# Shaping a nanobody interface against a Pontibacter putative endonuclease

The target is a putative endonuclease from Pontibacter, and the sequence used may be one domain of it. The site spans a strand, nearby loops and short helical stretches. Binding has not been measured, and every structure and outcome described here is a computational prediction.

Target sequence: MQPNQHANHFYVYILGDQSQPQLSIGISENLLQQMAGNGSQSGQFKLVYYEHYDLEEVARVREYRIKSAAPEDHFRLVESMNPNWLDLTDTLS

Starting nanobody: EVQLVESGGGVVQPGGSLRLSCAASGFIFNILAMYWYRQAAGIERELIASIFRRGTTKYVDSVKGRFTISRDNSENTMYLQMNSLRAEDTGLYYCTALVRIIEPGGSHLQQYWGQGTLVTVSS

Predicted structure:
């Protein structure tokens, strides 16, 4: 019997806003808890992008590819689905 | 795909009220949030109100106390009740939705837009 795959959640996320010289890219197994623990929703800590993966190895490859791109590519990635740079924290719950 | 259709715009005198509607169709169960934007002529679009799947609402200061966003899940319709309208509220009002797109092995987010409905507040 396979383990329940829905119990494993790997988020590749981006924090920041359009006024930052560069954005912060990371990976999290519990993005909701991480955002609650940070306490700040402003500027460099605003959640503006995320992707969800069932497998850690897939998420880590994706994180690496995003981090390897130039900063302007990070801005384009965010704008491809969040052109108004909305805070996405409340979409996690 | 999610499709959004706004309605309820029109011409109103200052101090008046309008109720905008946004009907959502398609894969609506994956909508995480819905928003109202407005755009006055020659100005960039402004986010004015947000409603999240769990019911949290947020407003920009210029509309707080005058505008109320709400959602009727049984009809998949979002509303914006606009009271005490002012000339500066004139503009094209857009409904948007942030949707989780599910795919094998994960998901990503996509924002969808309606066509807009015109609100004119003239004295």

Numbering is sequential along each chain and follows no antibody scheme. In the starting model, CDR3 pairs with the target backbone at His52 and Asp54. CDR1 and the framework meet target Asn84, Leu86 and Thr91, while CDR2 reaches target Asp90, Thr91 and Ser93. Each candidate mutates the running best, initially the starting nanobody, and its mutations are carried forward only if it outperforms that design.

## CDR1 and CDR3 around target Leu86 and Thr91

The first candidate changes tyrosine 35 to histidine and arginine 100 to asparagine. The tyrosine rests against target Leu86, and the arginine grazes target Tyr50 and Thr91. In silico, it underperforms the starting design by a wide margin. No reliable complex emerges, possibly because the smaller, more polar histidine covers the leucine poorly, although either mutation could be responsible.

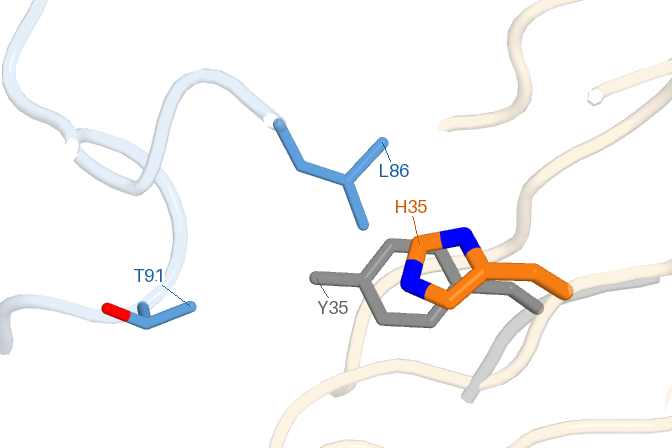
Tyrosine 35 to histidine near target Leu86 and Thr91, with the old side chain gray, the new one orange and target residues blue. Only one of the repeated predictions is pictured each time, with dashes for its possible hydrogen bonds; the text goes by what most predictions agree on, which may be fewer bonds.

Within CDR3, leucine 98 to alanine is paired with serine 107 to histidine. The leucine contacts target Thr91, and the serine shares a backbone hydrogen bond with target His52. The pair underperforms badly in silico. Its binding mode is unresolved; lost nonpolar bulk or a ring crowding the strand might be the cause.

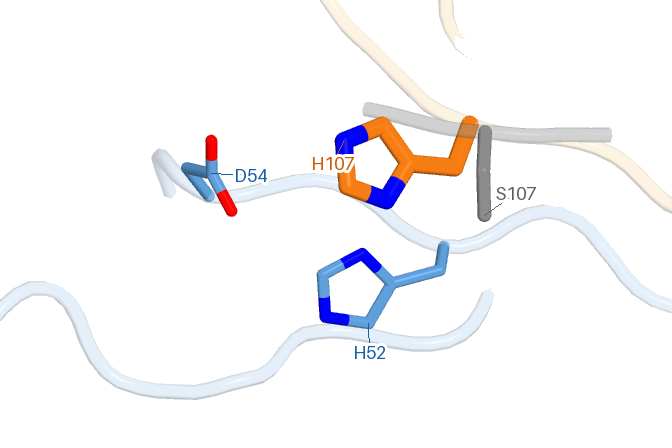
Serine 107 to histidine, with target His52 and Asp54.

Leucine 98 to valine again shortens the side chain at target Thr91, now alongside glycine 106 to lysine, where the glycine only brushes target His52, Tyr53 and Asp54. This candidate outperforms the starting design in silico and becomes the running best. Val98 has no persistent target contact, but Lys106 lies against target Tyr53. Lysine's long, positively charged chain suits an aromatic ring, which may contribute, though neither mutation is tested alone.

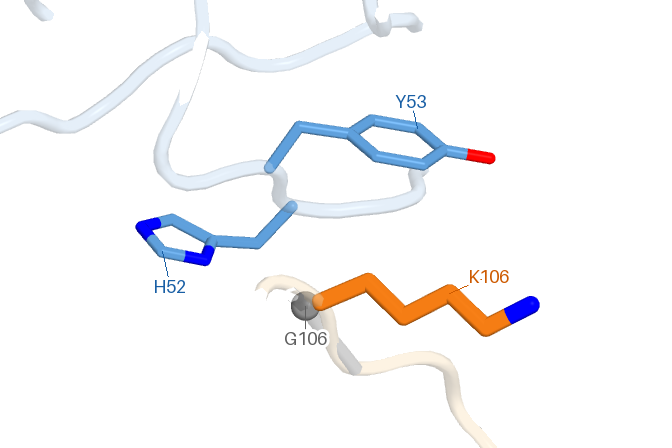
Glycine 106 to lysine, beside target His52 and Tyr53.

Next come leucine 32 to asparagine and glutamine 111 to phenylalanine. The leucine sits against target Thr91, while the glutamine skims target Met81, Asn82, Pro83 and Leu86. The result underperforms the running best in silico. Yet Asn32 keeps the Thr91 contact and hydrogen bonds to its backbone, and Phe111 settles against target Met81, Asn82, Leu86 and Leu88. These contacts do not explain the loss.

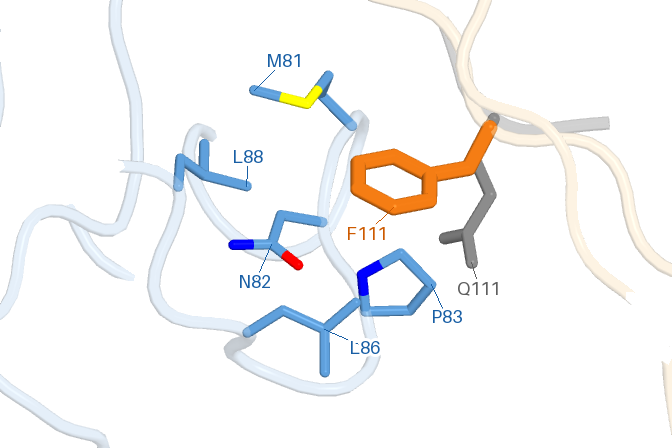
Glutamine 111 to phenylalanine, among target Met81, Asn82, Pro83, Leu86 and Leu88.

## The loops at target Asp54 and Ser93

Glycine 105 to histidine and serine 107 to leucine alter the residues whose backbones bond to target Asp54 and His52, respectively. Together they underperform severely in silico. The nanobody cannot be placed with confidence, which suggests that bulky side chains disturb this pairing.

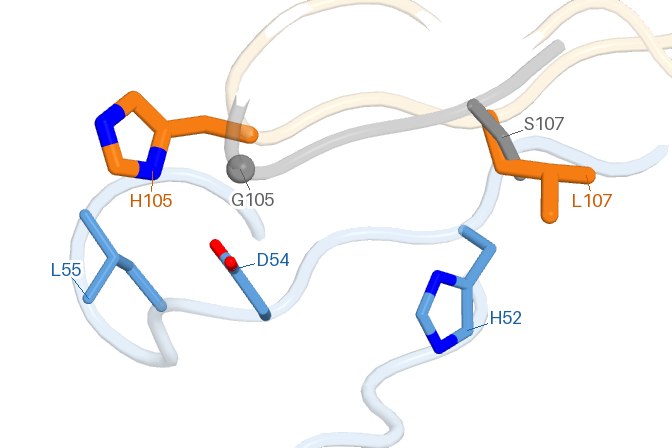
Glycine 105 to histidine and serine 107 to leucine, with target His52, Asp54 and Leu55.

Glycine 105 to lysine, at the bond to target Asp54, accompanies glutamine 111 to glutamate, at the loose contact around target Met81 and Leu86. In silico, the candidate greatly underperforms. Lys105 retains the backbone bond, and Glu111 touches target Pro83 and hydrogen bonds to Asn84. The cost may lie in losing glycine's flexibility or in placing a charge beside nonpolar residues.

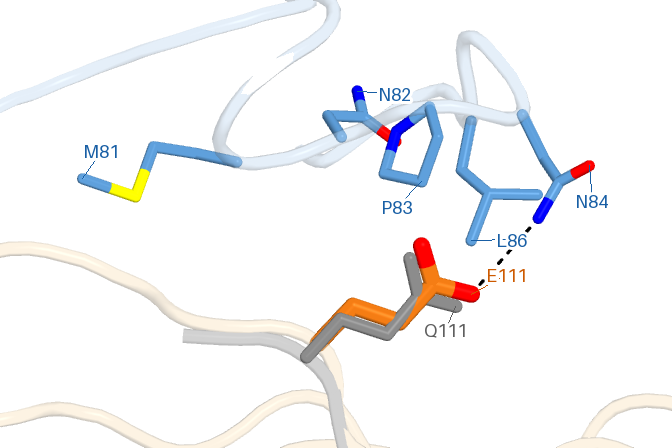
Glutamine 111 to glutamate, near target Met81, Pro83, Asn84 and Leu86.

In CDR2, the mutations are arginine 53 to glutamine and arginine 54 to glutamate. The first arginine hydrogen bonds to the backbone of target Ser93, and the second leans on that residue. This combination underperforms in silico. Gln53 makes no lasting contact and Glu54 scarcely reaches the serine, so a looser hold there is a plausible cause.

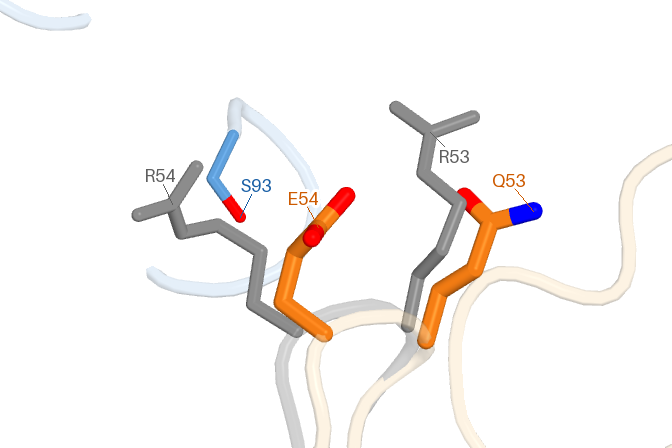
Arginine 53 to glutamine and arginine 54 to glutamate, beside target Ser93.

Another candidate combines glycine 105 to methionine, at the bond to target Asp54, with glutamine 111 to tyrosine, at the light contact around target Met81. It underperforms heavily in silico. Met105 keeps the bond and reaches target Leu55, while Tyr111 covers target Met81, Pro83 and Leu86. The added contacts leave the result unexplained, although the loop may need a shape that glycine adopts more easily.

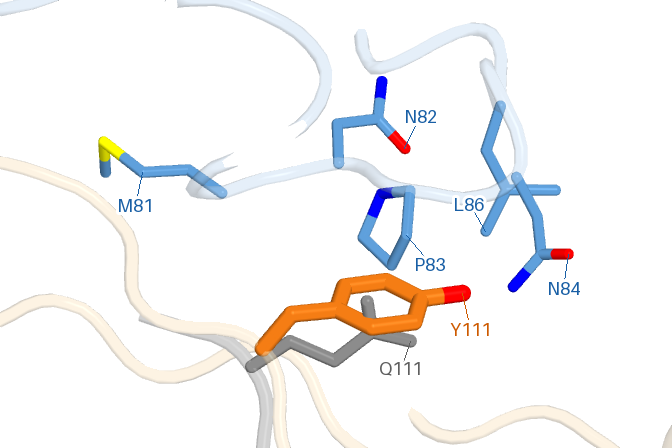
Glutamine 111 to tyrosine, near target Met81, Pro83 and Leu86.

Arginine 54 to tyrosine and glycine 105 to leucine change the residues that meet target Ser93 and Asp54. The running best outperforms this pair in silico. Tyr54 still contacts the serine, and Leu105 both bonds to and rests against the aspartate, so the contacts offer no clear reason.

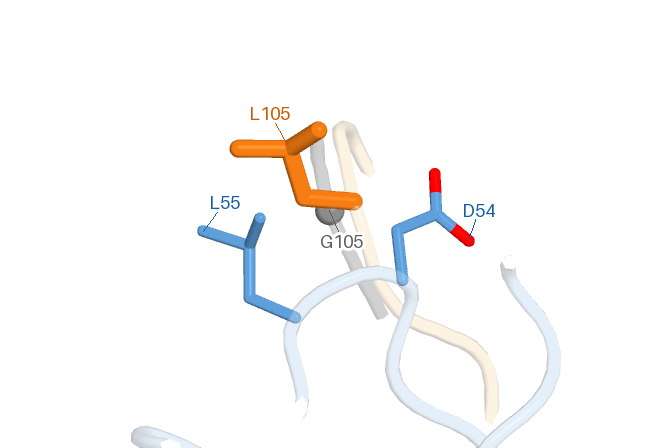
Glycine 105 to leucine, with target Asp54 and Leu55.

## The CDRs around target Tyr53 and Asp90

Asparagine 30 to serine affects a CDR1 residue with no stable target contact, and the accompanying lysine 106 to glycine removes the side chain lying on target Tyr53. In silico, the candidate underperforms by a large margin. No dependable pose is found, consistent with a role for the lysine, though position 30 could matter indirectly.

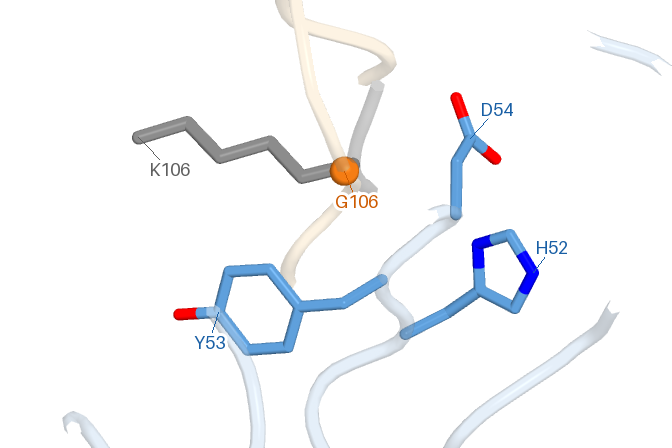
Lysine 106 to glycine, near target His52, Tyr53 and Asp54.

Tyrosine 35 to glutamine and phenylalanine 52 to methionine replace two rings, the first on target Leu86 and the second on target Asp90 and Thr91. The design underperforms sharply in silico. Its placement is uncertain, perhaps because flexible chains cannot reproduce those broad aromatic surfaces.

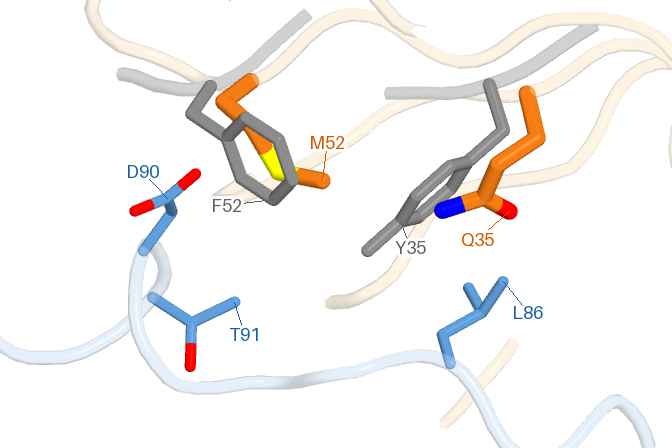
Tyrosine 35 to glutamine and phenylalanine 52 to methionine, with target Leu86, Asp90 and Thr91.

The residues facing target Ser93 and Asp54 change again, through arginine 54 to histidine and glycine 105 to lysine. This version greatly underperforms in silico. His54 only grazes the serine, whereas Lys105 keeps its backbone bond and lies against the aspartate. Shorter reach and a less pliable loop could both contribute.

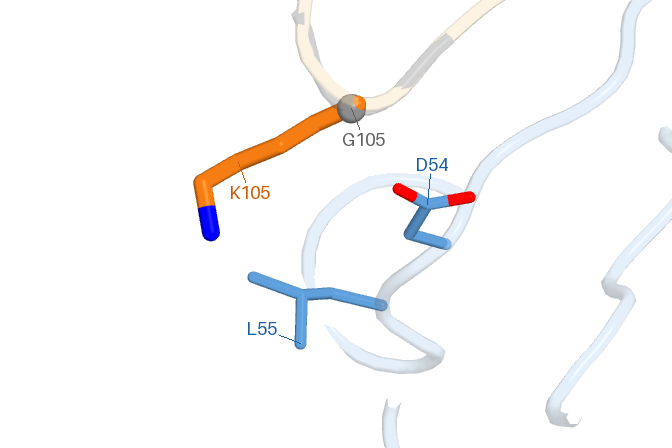
Glycine 105 to lysine, beside target Asp54 and Leu55.

Leucine 32 to lysine, at the contact with target Thr91, is combined with lysine 106 to glycine, at the contact with target Tyr53. In silico, it underperforms the running best. Lys32 still meets the threonine, but Gly106 merely brushes target His52, Tyr53 and Asp54. Both candidates that remove Lys106 thus lose ground, which supports its value without isolating it.

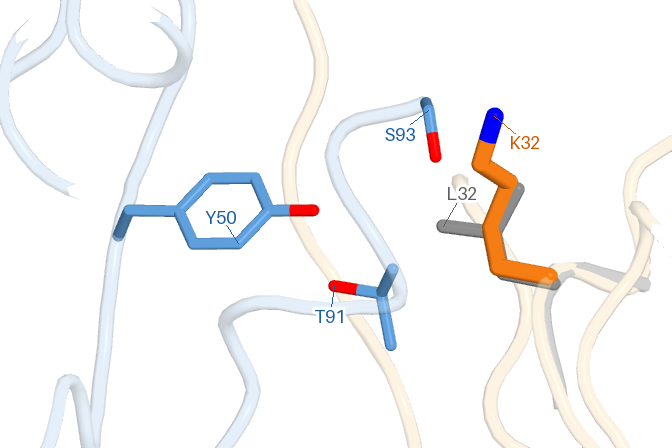
Leucine 32 to lysine, near target Tyr50, Thr91 and Ser93.

## The strand at target His52

Serine 107 to glycine comes with leucine 109 to asparagine. The serine's backbone bonds to target His52, and the leucine nestles against target Tyr50 and Met81. The candidate underperforms severely in silico. No trustworthy complex is predicted, and a polar amide is probably a poor match for that hydrophobic patch.

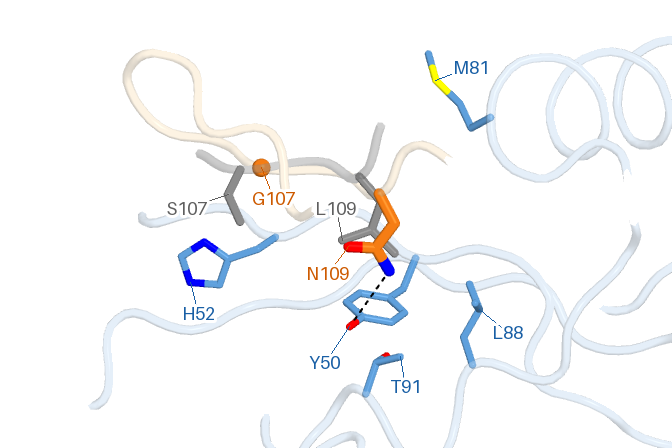
Serine 107 to glycine and leucine 109 to asparagine, with target Tyr50, His52 and Met81.

Phenylalanine 52 to isoleucine replaces the ring on target Asp90 and Thr91, while serine 107 to leucine enlarges the residue bonded to target His52. The running best far outperforms this design in silico. Its pose is unresolved, as with the earlier Leu107 candidate; crowding at the strand or loss of the ring may be responsible.

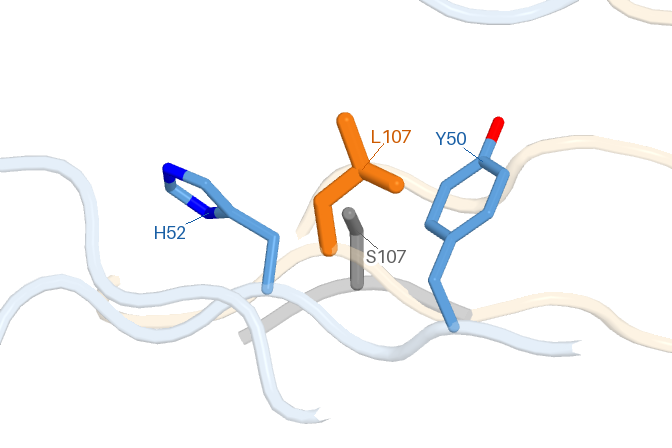
Serine 107 to leucine, beside target Tyr50 and His52.

Leucine 32 to asparagine, at target Thr91, is now joined by serine 107 to glycine, at the bond to target His52. In silico, the pair underperforms badly. No confident arrangement remains to inspect, but every candidate replacing Leu32 has lost ground, hinting that a nonpolar residue suits that position.

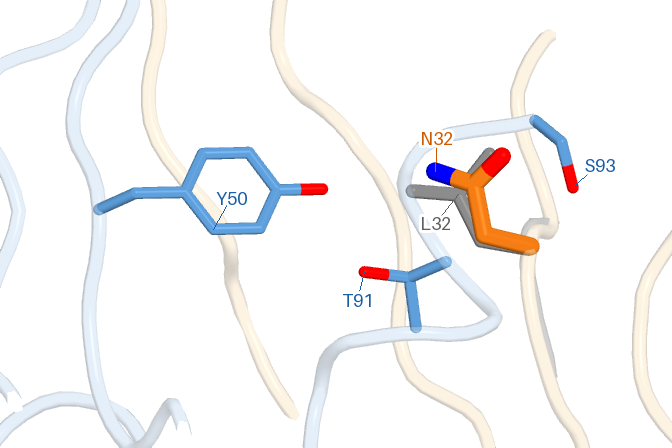
Leucine 32 to asparagine, near target Tyr50, Thr91 and Ser93.

Lysine 58 to isoleucine and serine 107 to asparagine alter a salt bridge partner of target Asp90 and the backbone partner of target His52. This candidate underperforms by a wide margin in silico. It has no reliable pose, and isoleucine's inability to pair with a negative charge is one likely factor.

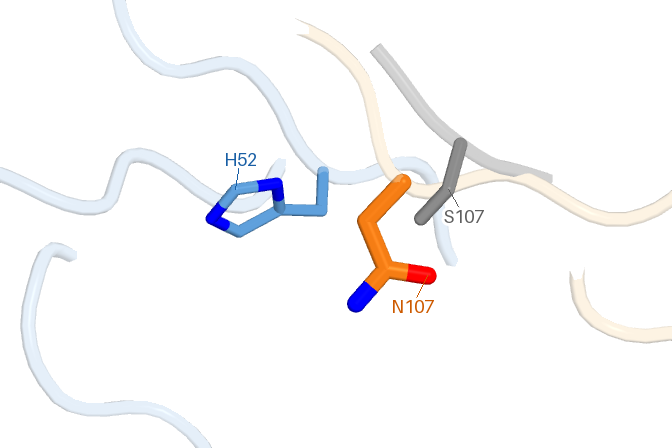
Serine 107 to asparagine, beside target His52.

Arginine 53 to isoleucine is paired with serine 107 to glycine, at residues that hydrogen bond to the backbones of target Ser93 and His52. The combination underperforms heavily in silico. Gly107 preserves its bond while Ile53 loses steady contact, pointing tentatively to the missing arginine.

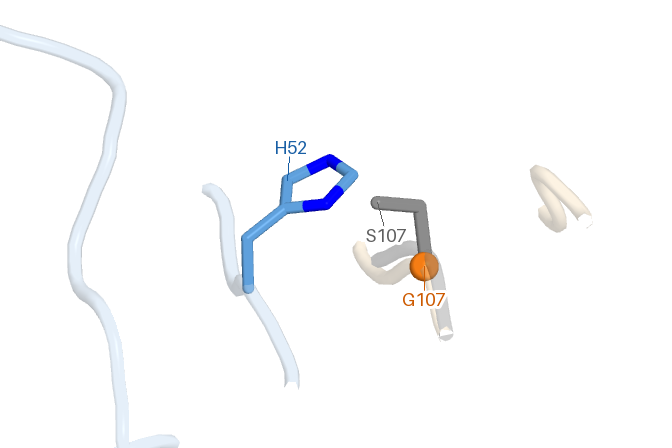
Serine 107 to glycine, beside target His52.

Serine 107 to glycine, at the bond to target His52, is also combined with glutamine 111 to phenylalanine, where the glutamine skims target Met81, Asn82, Pro83 and Leu86. In silico, this candidate outperforms the running best and replaces it. Gly107 keeps the backbone bond, and Phe111 lies against target Met81, Asn82, Leu86 and Leu88, plausibly burying nonpolar surface. Both mutations have appeared in underperforming candidates, so their value seems to depend on what accompanies them, and neither earns sole credit.

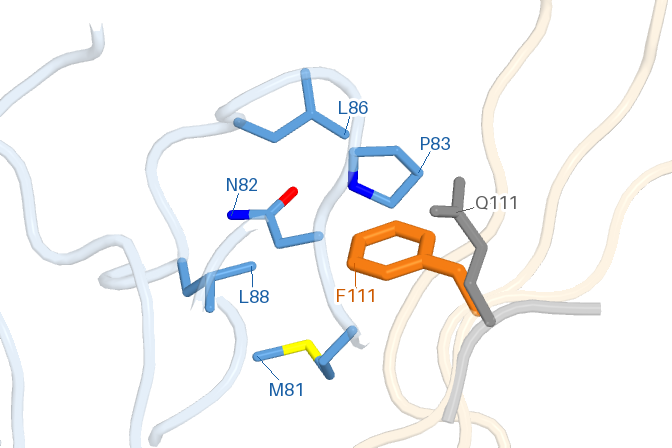
Glutamine 111 to phenylalanine, with target Met81, Asn82, Pro83, Leu86 and Leu88.

## The interface as a whole

The best design overall carries leucine 98 to valine, glycine 106 to lysine, serine 107 to glycine and glutamine 111 to phenylalanine. It far outperforms the starting nanobody in silico, and its interface is predicted with moderate confidence.

Final nanobody: EVQLVESGGGVVQPGGSLRLSCAASGFIFNILAMYWYRQAAGIERELIASIFRRGTTKYVDSVKGRFTISRDNSENTMYLQMNSLRAEDTGLYYCTAVVRIIEPGKGHLQFYWGQGTLVTVSS

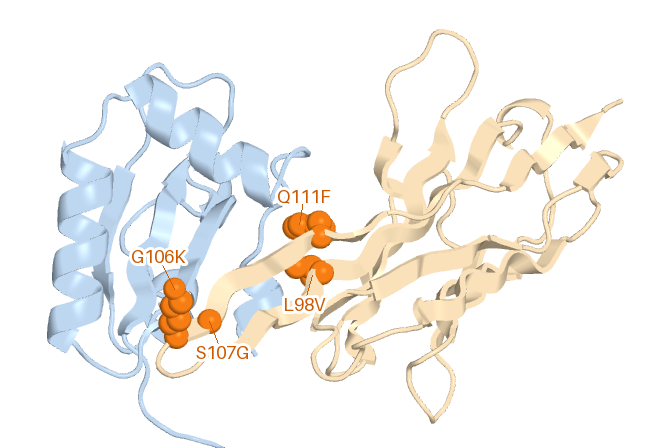
The final complex, with the target pale blue, the binder pale orange and side chains that differ from the start as orange spheres.

Because the mutations come in pairs, preferences at single positions remain inferences. The predictions favor a CDR3 whose backbone pairs with target Asp54 and His52, using glycine at binder position 105 and glycine or serine at 107, with Lys106 between them against target Tyr53. They also favor hydrophobic cover, from binder Leu109 on target Tyr50 and Met81 and, in the company of Gly107, from Phe111 on target Met81, Leu86 and Leu88.

Elsewhere, the favored binder keeps nonpolar Leu32 at target Thr91 and aromatic Tyr35 and Phe52 at target Leu86 and Asp90. Its long, basic side chains also remain, with Lys58 bridging to target Asp90 and Arg53 and Arg54 hydrogen bonding to target Ser93. Framework Tyr37 and Trp113 contact target Asn84, but their importance is untested. The predictions argue against enlarging binder positions 105 or 107, placing polar or acidic replacements at 109 or 111, and stripping away the aromatic or basic contacts.